# Edits to a Minibinder for a ComF Family Protein from Helicobacter pullorum

The target is a ComF family protein from Helicobacter pullorum.

Target sequence: IQVSMGGGDYRTEVGQLVYDVKYKTNISEYERQQKALRLAKKAAMLIKQMKIYPCLAAIIPIPSSKIREFQPVYFIAQAIGNIVGIKVDLDYIKKVKETTELKSIKNISERMEILKGAFSCDKRYKNRKILLFDDLYRSGSTLKEVCNTLYYQGEVQKKDIFILTLTKTTSKR

Starting binder sequence: MKFDDKDDYIWLNKLDENGDIVETQVVYKGQVLILPLSEKEFERLVDSGDRSDELFKEFLKDYLKQ

Co-folded model of the target and the binder:
Amino acid sequence: IQVSMGGGDYRTEVGQLVYDVKYKTNISEYERQQKALRLAKKAAMLIKQMKIYPCLAAIIPIPSSKIREFQPVYFIAQAIGNIVGIKVDLDYIKKVKETTELKSIKNISERMEILKGAFSCDKRYKNRKILLFDDLYRSGSTLKEVCNTLYYQGEVQKKDIFILTLTKTTSKR
Amino acid sequence: MKFDDKDDYIWLNKLDENGDIVETQVVYKGQVLILPLSEKEFERLVDSGDRSDELFKEFLKDYLKQ
Repeated sequence: IQVSMGGGDYRTEVGQLVYDVKYKTNISEYERQQKALRLAKKAAMLIKQMKIYPCLAAIIPIPSSKIREFQPVYFIAQAIGNIVGIKVDLDYIKKVKETTELKSIKNISERMEILKGAFSCDKRYKNRKILLFDDLYRSGSTLKEVCNTLYYQGEVQKKDIFILTLTKTTSKR
Repeated sequence: MKFDDKDDYIWLNKLDENGDIVETQVVYKGQVLILPLSEKEFERLVDSGDRSDELFKEFLKDYLKQ
């Protein structure tokens, strides 16, 4: 299912590529990089259609739900940045506590309380246009929490934040 | 979500001043489409599973007339 439901061409290719880059454990680093490059070429097509593409200051990958080691999404983000000629900034947004439980919280008041504590950033992109990169589906609450952090702490206007999401297949992992 | 016959779903969202989605660019049949989706509509399309193609076609009606 998540591997390739219909066995189609490029659409199956995207779903399989995301899986391979993120989860496949028996491929070489070169092979993983080539798969990330193919994903990045597709994403670059979208980015280059943006009227404000020449004005984007950086591509900012969203930190995962856990503060830890390497995240596979960084390979994809870097490949995109290389293709579109935009810097990828891995140190701008910091996750200051684990937030796996934030995705299940539906109460808006409760989310706002946690938002002020979950992420941090500095003002390096004040009033600049930036592209957030998120490898996942779901869920607008994490993205809204990041956007609020960028707005209140980083002084980035929300209308200047653009979000690129890689869509996975509808199957479960 | 499927657009043609498989799940090729790369999405680019533009936000309004409140942080709500007001525009989505998406790959469709090798072309980039610019759709005026609300956040609710975007989430329905991203989340729809087998129904995503029908919902997507509904939003495309005016766009496809071009």

Structures and outcomes alike are computed here; none of them is measured in an assay.

## Step 1: V46->A + D50->E

Problem: The starting binder is the first incumbent, the design each step tries to improve. V46 and D50 both sit on its helix 1. What happens when V46 is trimmed to alanine and D50 is lengthened to glutamate?

Solution: The pair is predicted to be harmful, and the incumbent stays. Neither original residue holds a lasting contact with the target. A46 comes to rest against the target's Y137, while E50 still finds no partner. The binder also shifts its pose. The contacts don't explain the loss, and the two edits can't be separated here.

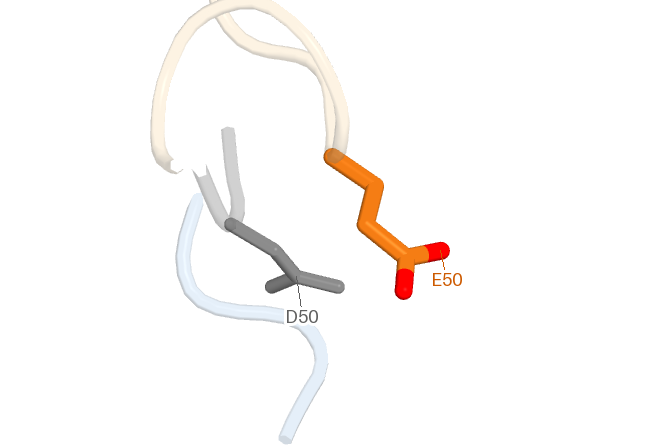
Close-up of D50->E, with the old side chain in gray and the new one in orange; target residues would be blue, but none is close enough to be drawn. Throughout, dashed lines are the polar contacts of just the one model drawn; the text counts only contacts that most of the models share.

## Step 2: Y9->Q + W11->F

Problem: Y9 lies in the binder's first loop and W11 on strand 1. What if the tyrosine becomes a polar glutamine and the tryptophan a smaller aromatic, phenylalanine?

Solution: Predicted affinity is higher, so both edits carry forward into a new incumbent. Y9 only grazes the target's T165, L166, T167 and K168, whereas Q9 settles against T12. Position 11 keeps its backbone pairing with T165 either way. The pose moves, and binder V27 loses its contact with L46. A polar side chain plausibly suits the threonine at T12, but the step doesn't show which edit matters more.

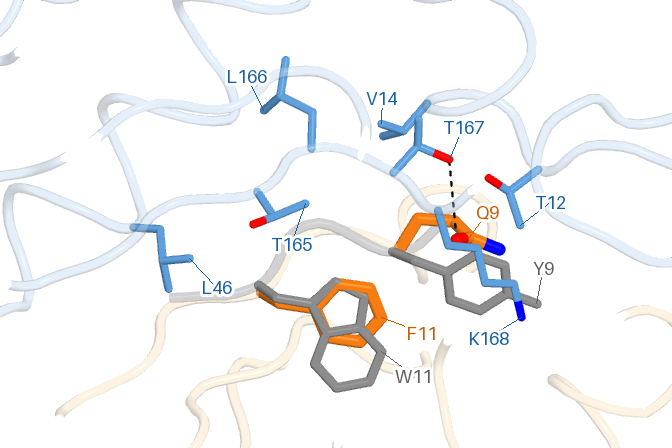
Close-up of Y9->Q and W11->F near target residues T12, V14, L46, T165, L166, T167 and K168.

## Step 3: F11->L + N13->H

Problem: Both residues sit on strand 1 of the binder. Can F11 give up its ring for leucine while N13 gains one as histidine?

Solution: This pair is computed to be strongly unfavorable, and the incumbent is kept. The backbone pairings survive: position 11 with the target's T165, position 13 with I163. L11 adds a contact with K168, and H13 now leans on I163. Extra contact therefore doesn't mean a better design. One possible reason is that histidine, bulkier than asparagine and still polar, sits poorly against a greasy isoleucine.

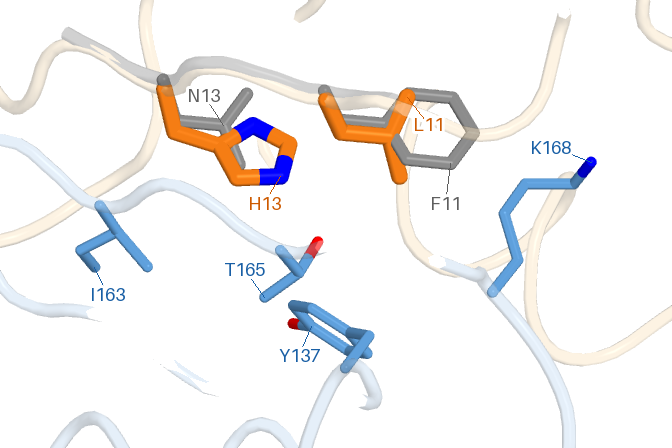
Close-up of F11->L and N13->H near target residues Y137, I163, T165 and K168.

## Step 4: D8->L + D47->N

Problem: D8 is in the first loop and D47 on helix 1. Each edit removes a negative charge from the binder. Does the complex notice?

Solution: Hardly. The pair is predicted to be harmless, with no real change, and the incumbent stays. D8 loses a hydrogen bond from its backbone to the target's T12, and L8 merely brushes that residue. N47 lightly meets T169, where D47 has no lasting contact. Elsewhere, binder K6 reaches Y10, I10 reaches A43, and the Q9 side chain bonds to the backbone of V14, while F3 leaves M45. These gains and losses may roughly cancel.

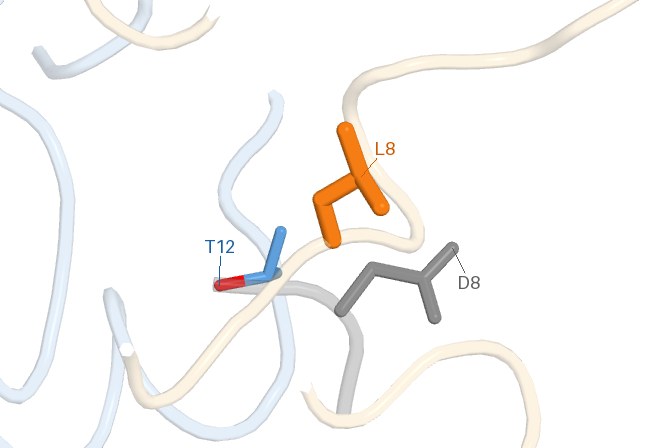
Close-up of D8->L near target residue T12.

## Step 5: N13->H + D47->N

Problem: Here N13 on strand 1 becomes histidine again, this time alongside D47->N on helix 1. How does the pair fare?

Solution: It is predicted to destabilize the complex by a wide margin, so neither edit is kept. H13 holds the backbone pairing with the target's I163 and again presses on that residue. Position 47 has no lasting contact before or after. Binder I10 gains L166 and F11 gains T167, yet the result is still poor. Since D47->N is harmless in its earlier pairing, suspicion falls on the histidine, though no step tests it alone.

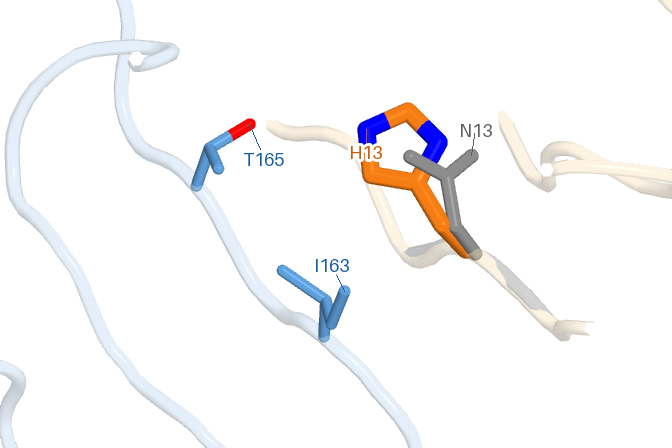
Close-up of N13->H near target residues I163 and T165.

## Step 6: D50->E

Problem: D50, on helix 1, is now edited by itself. Glutamate keeps the negative charge and adds length. Is that enough to matter?

Solution: Yes, the edit is predicted to be helpful, and E50 joins the incumbent. D50 only skims the target's G8, while E50 rests against K168. The longer acid probably reaches the lysine better, and their charges are opposite. Binder I10 also gains L166, and binder D4 no longer sits near the equally negative E13. The loss in step 1 therefore need not come from this edit, although the incumbent was different then.

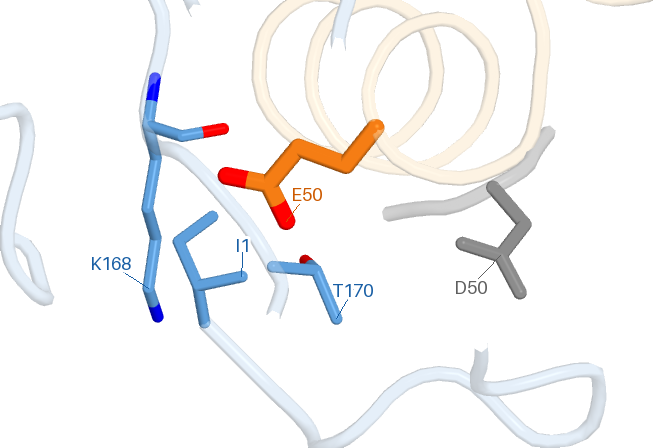
Close-up of D50->E near target residues I1, K168 and T170, with the old binder laid onto the new pose.

## Step 7: F3->Y + Q9->Y

Problem: Both positions lie in the first loop. F3 gains a hydroxyl group, and Q9 returns to the tyrosine of the starting design. Do two tyrosines serve this loop?

Solution: They are computed to be strongly unfavorable, and the incumbent stands. F3 has no lasting contact, and Y3 lightly touches the target's R11, T12 and E13. Y9 keeps T12 and adds T167, including a backbone pairing. On paper the interface grows, so the contacts don't explain the drop.

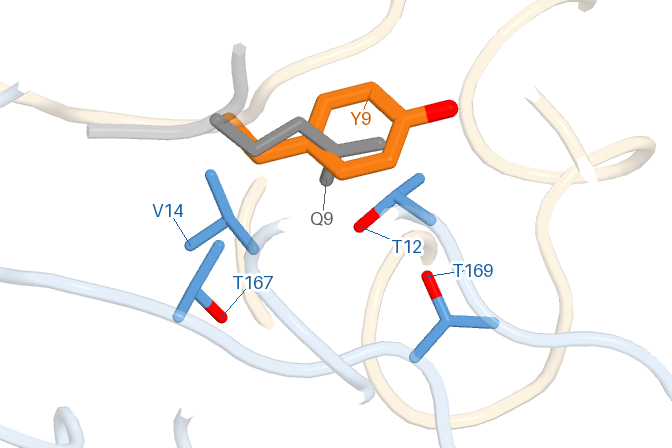
Close-up of Q9->Y near target residues T12, V14, T167 and T169.

## Step 8: F3->H

Problem: F3 is edited alone, swapping a greasy ring for a more polar one. What does this loop position make of histidine?

Solution: Predicted affinity is lower, and F3 remains. Neither side chain makes a lasting contact with the target, so any effect is indirect. Binder F11 gains T167 and V27 gains M45, while L15 lets go of I161. That last loss may contribute, but the contacts give no firm reason.

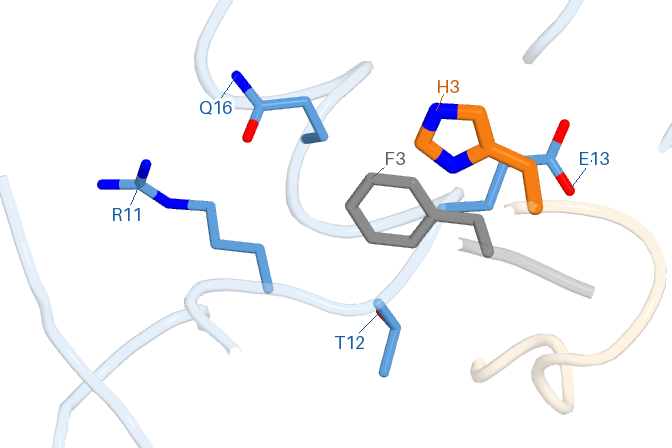
Close-up of F3->H near target residues R11, T12, E13 and Q16.

## Step 9: L15->E + N18->Q

Problem: L15 sits on strand 1 and N18 in the loop that follows. The first edit puts a negative charge in place of a greasy side chain, and the second only lengthens a polar one. Does the binder tolerate both?

Solution: No; the pair is predicted to be very harmful and is dropped. L15 rests between the target's I161 and I163, but E15 keeps only I163. Position 18 grazes K158 before and after. A charged group is likely a poor match for two isoleucines, though N18->Q can't be fully cleared.

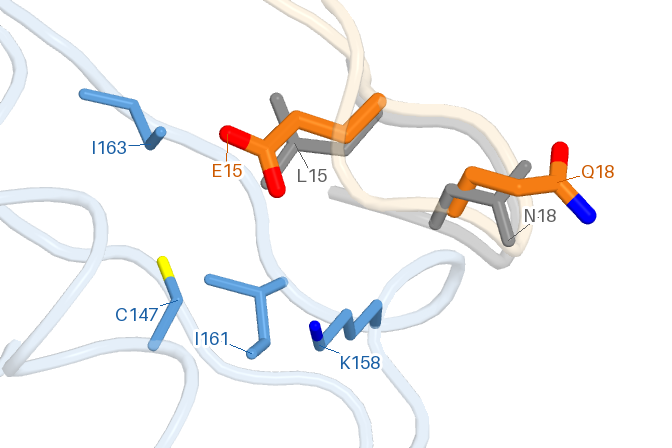
Close-up of L15->E and N18->Q near target residues C147, K158, I161 and I163.

## Step 10: K14->L + E17->L

Problem: K14 is on strand 1 and E17 in the next loop. Both charged residues become leucine. Is more grease at this edge an advantage?

Solution: Predicted affinity is much lower, and the incumbent is unchanged. Position 14 lies against the target's F162 with either side chain. E17 lightly meets K158 and K159, while L17 sits more firmly on K159. Binder L15 loses I161. Giving up a negative charge beside two lysines may hurt, but the two edits aren't separated.

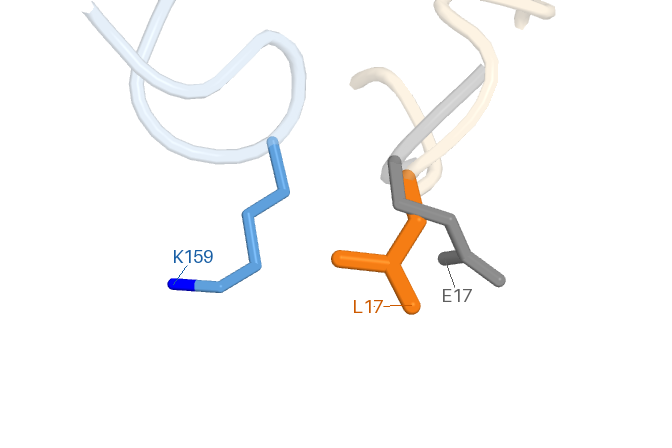
Close-up of E17->L near target residue K159.

## Step 11: F3->H + L15->F

Problem: F3->H returns, now joined by a larger, aromatic side chain at strand position 15. Can the binder fit phenylalanine there?

Solution: The pair is predicted to destabilize the complex severely, and it isn't kept. The model finds no dependable pose, so the new contacts can't be read. What is put at risk is L15's grip on the target's I161 and I163. F3->H alone costs less against this same incumbent, which suggests that L15->F adds harm, perhaps because the ring is too bulky.

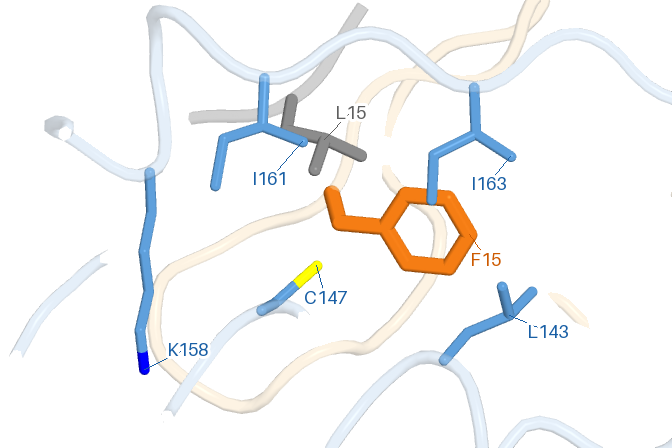
Close-up of L15->F near target residues L143, C147, K158, I161 and I163.

## Step 12: L15->A + E39->A

Problem: Now L15 on strand 1 and E39 on helix 1 are both cut back to alanine. How much do these two side chains contribute?

Solution: A great deal, it seems: the pair is computed to be strongly unfavorable, and both residues stay. L15 holds the target's I161 and I163, and E39 forms a salt bridge with K144. Once both are cut, no reliable pose emerges. Alanine is too small to replace leucine's greasy bulk and has no charge to offer a lysine, which may explain the loss.

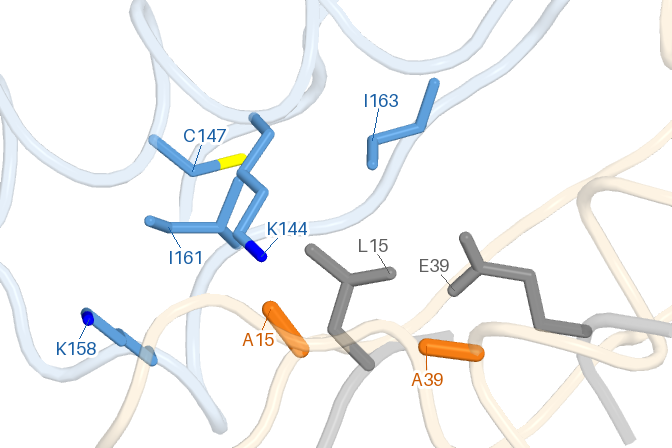
Close-up of L15->A and E39->A near target residues K144, C147, K158, I161 and I163.

## Step 13: E39->A

Problem: What does the helix 1 edit do without its partner?

Solution: By itself, E39->A is predicted to be harmful, though less so than the pair in step 12. The incumbent keeps its glutamate. The salt bridge with the target's K144 disappears, and A39 finds nothing in its place. Losing an attraction between opposite charges is the likely reason. The gap between the two steps also points to a cost for L15->A.

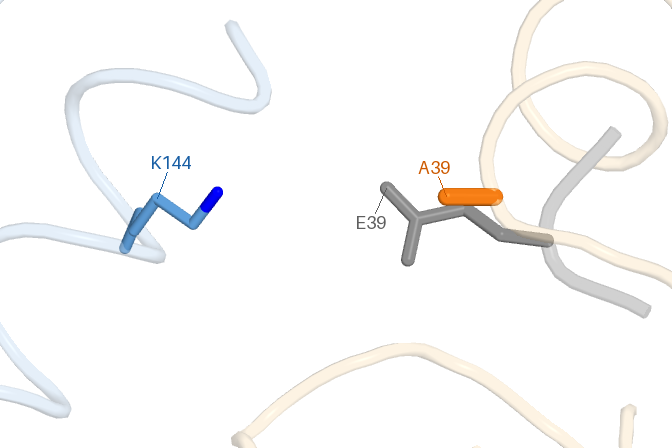
Close-up of E39->A near target residue K144.

## Step 14: Q9->Y

Problem: Tyrosine returns to loop position 9, this time with F3 left alone. Does it do any better?

Solution: Predicted affinity is again lower, but the drop is smaller than with F3->Y alongside. Q9 stays in the incumbent. Both side chains rest against the target's T12, so the contacts don't explain the difference. The comparison with step 7 suggests that F3->Y brings a penalty of its own.

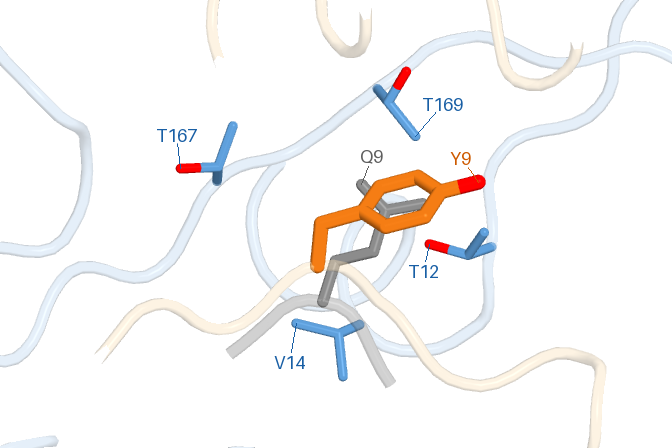
Close-up of Q9->Y near target residues T12, V14, T167 and T169.

## Step 15: I10->R

Problem: I10 opens strand 1. What if this greasy residue becomes a long, positively charged arginine?

Solution: The edit is predicted to be very harmful, and I10 stays. The isoleucine touches the target's V14, K42, A43, L46 and L166, a mostly greasy surface. With R10 the model settles on no trustworthy pose. A positive charge is probably unwelcome among those side chains and near the like-charged K42.

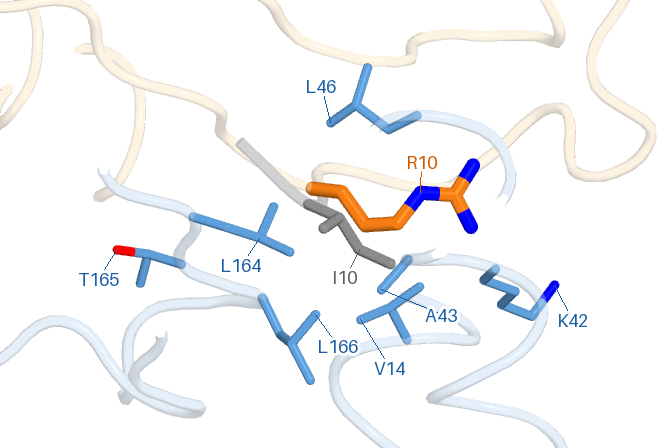
Close-up of I10->R near target residues V14, K42, A43, L46, L164, T165 and L166.

## Step 16: Q25->M + D53->N

Problem: Q25 sits on strand 2 and D53 on helix 2. One edit trades a polar side chain for a greasy one, and the other removes a charge. What is the combined effect?

Solution: The pair is computed to be favorable, and both edits enter the incumbent. The Q25 side chain hydrogen-bonds to the backbone of the target's L46, while M25 instead lies against L46, Q49 and M50. Position 53 only skims the target, at T12 before and at Y10 and T12 after. Binder F3 gains K42, and the backbone of G19 bonds to K144, although E50 loses K168. Methionine plausibly suits the greasy L46 and M50, but the credit remains shared.

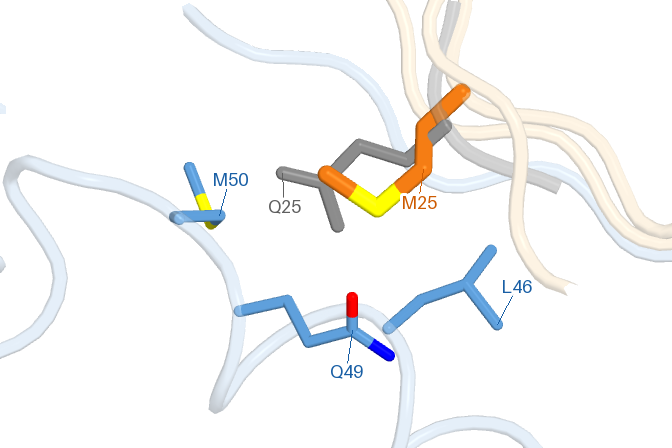
Close-up of Q25->M near target residues L46, Q49 and M50.

## Step 17: F11->L + N13->H

Problem: The strand 1 pair from step 3 is tried on the newer incumbent. Does the changed background alter the answer?

Solution: It doesn't; the pair is again predicted to destabilize the complex strongly, and the incumbent holds. Both backbone pairings remain, but L11 loses the contact F11 has with the target's T167. H13 presses on I163 as before. The pose shifts, and binder M1, F3 and Q9 lose contacts with M45, L46 and T167 respectively. Leucine's lack of a ring may weaken the hold on T167, though the histidine could matter as much.

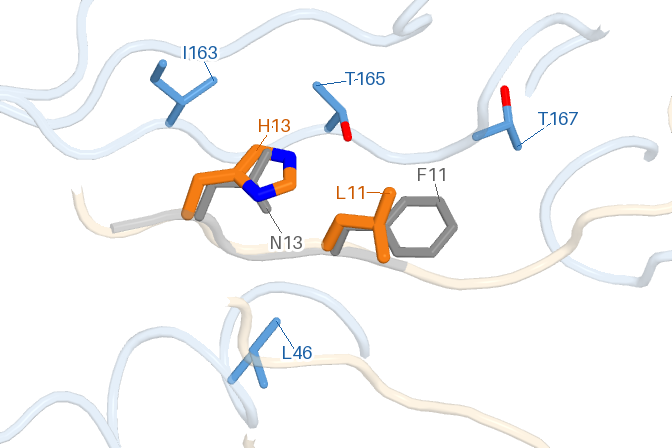
Close-up of F11->L and N13->H near target residues L46, I163, T165 and T167.

## Step 18: L15->V + F42->E

Problem: L15 on strand 1 becomes the slightly smaller valine, and F42 on helix 1 becomes a charged glutamate. Can the binder absorb both?

Solution: Predicted affinity is far lower, and neither edit is adopted. L15 rests on the target's I161 and I163, and F42 on Y137. The edited binder yields no dependable pose. Replacing an aromatic with a charge beside a tyrosine is a likely problem, but valine may also fill less space than leucine, and the step can't divide the blame.

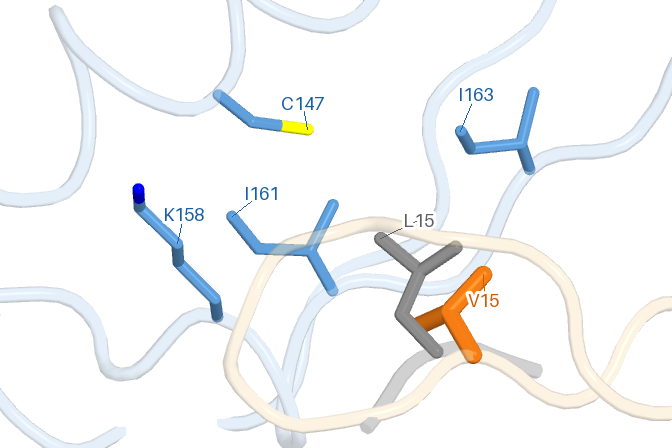
Close-up of L15->V near target residues C147, K158, I161 and I163, with the variant laid onto the earlier design's pose.

## The overall best: Y9->Q + W11->F + D50->E + Q25->M + D53->N

The incumbent from step 16 is the overall best, and its predicted affinity is far higher than that of the starting design.

Final binder sequence: MKFDDKDDQIFLNKLDENGDIVETMVVYKGQVLILPLSEKEFERLVDSGERSNELFKEFLKDYLKQ

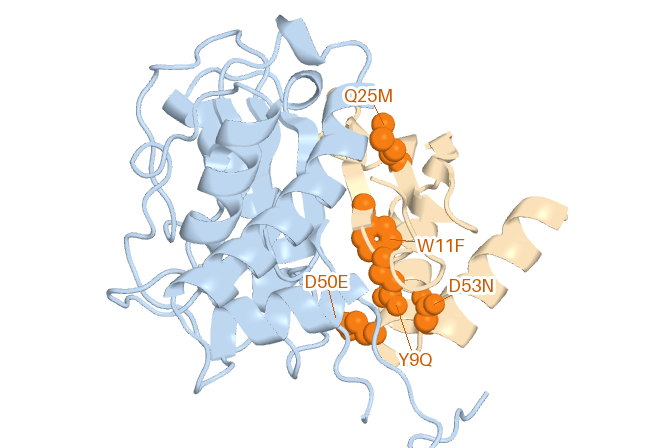
The whole final complex, with the target in pale blue, the binder in pale orange and the side chains that differ from the start shown as orange spheres.

## What this target wants from a binder

Problem: Which binder positions carry the interface, and what does each need?

Solution: The predictions favor a greasy strand 1 that keeps its backbone pairings with the target's T165 and I163. I10 should stay greasy, facing L46 and L166. L15 should stay leucine against I161 and I163: glutamate, phenylalanine, alanine and valine all accompany large losses, though always with a second edit. Phenylalanine at 11 and asparagine at 13 look safest, since every set containing N13->H fares far worse. M25 appears to suit L46 and M50, with the credit shared.

Charge matters around this core. E39 is favored opposite K144, and the longer acid at 50 helps, even though its contact with K168 is absent from the final design. E17, near K158 and K159, may deserve the same care. In the first loop, glutamine at 9 is favored over tyrosine, and F3 is best left alone, for reasons the contacts don't reveal. F42 probably needs to stay aromatic beside Y137. What to avoid, then, is charge in the greasy strand, the loss of acids that face lysines, and the assumption that more contacts mean tighter predicted binding.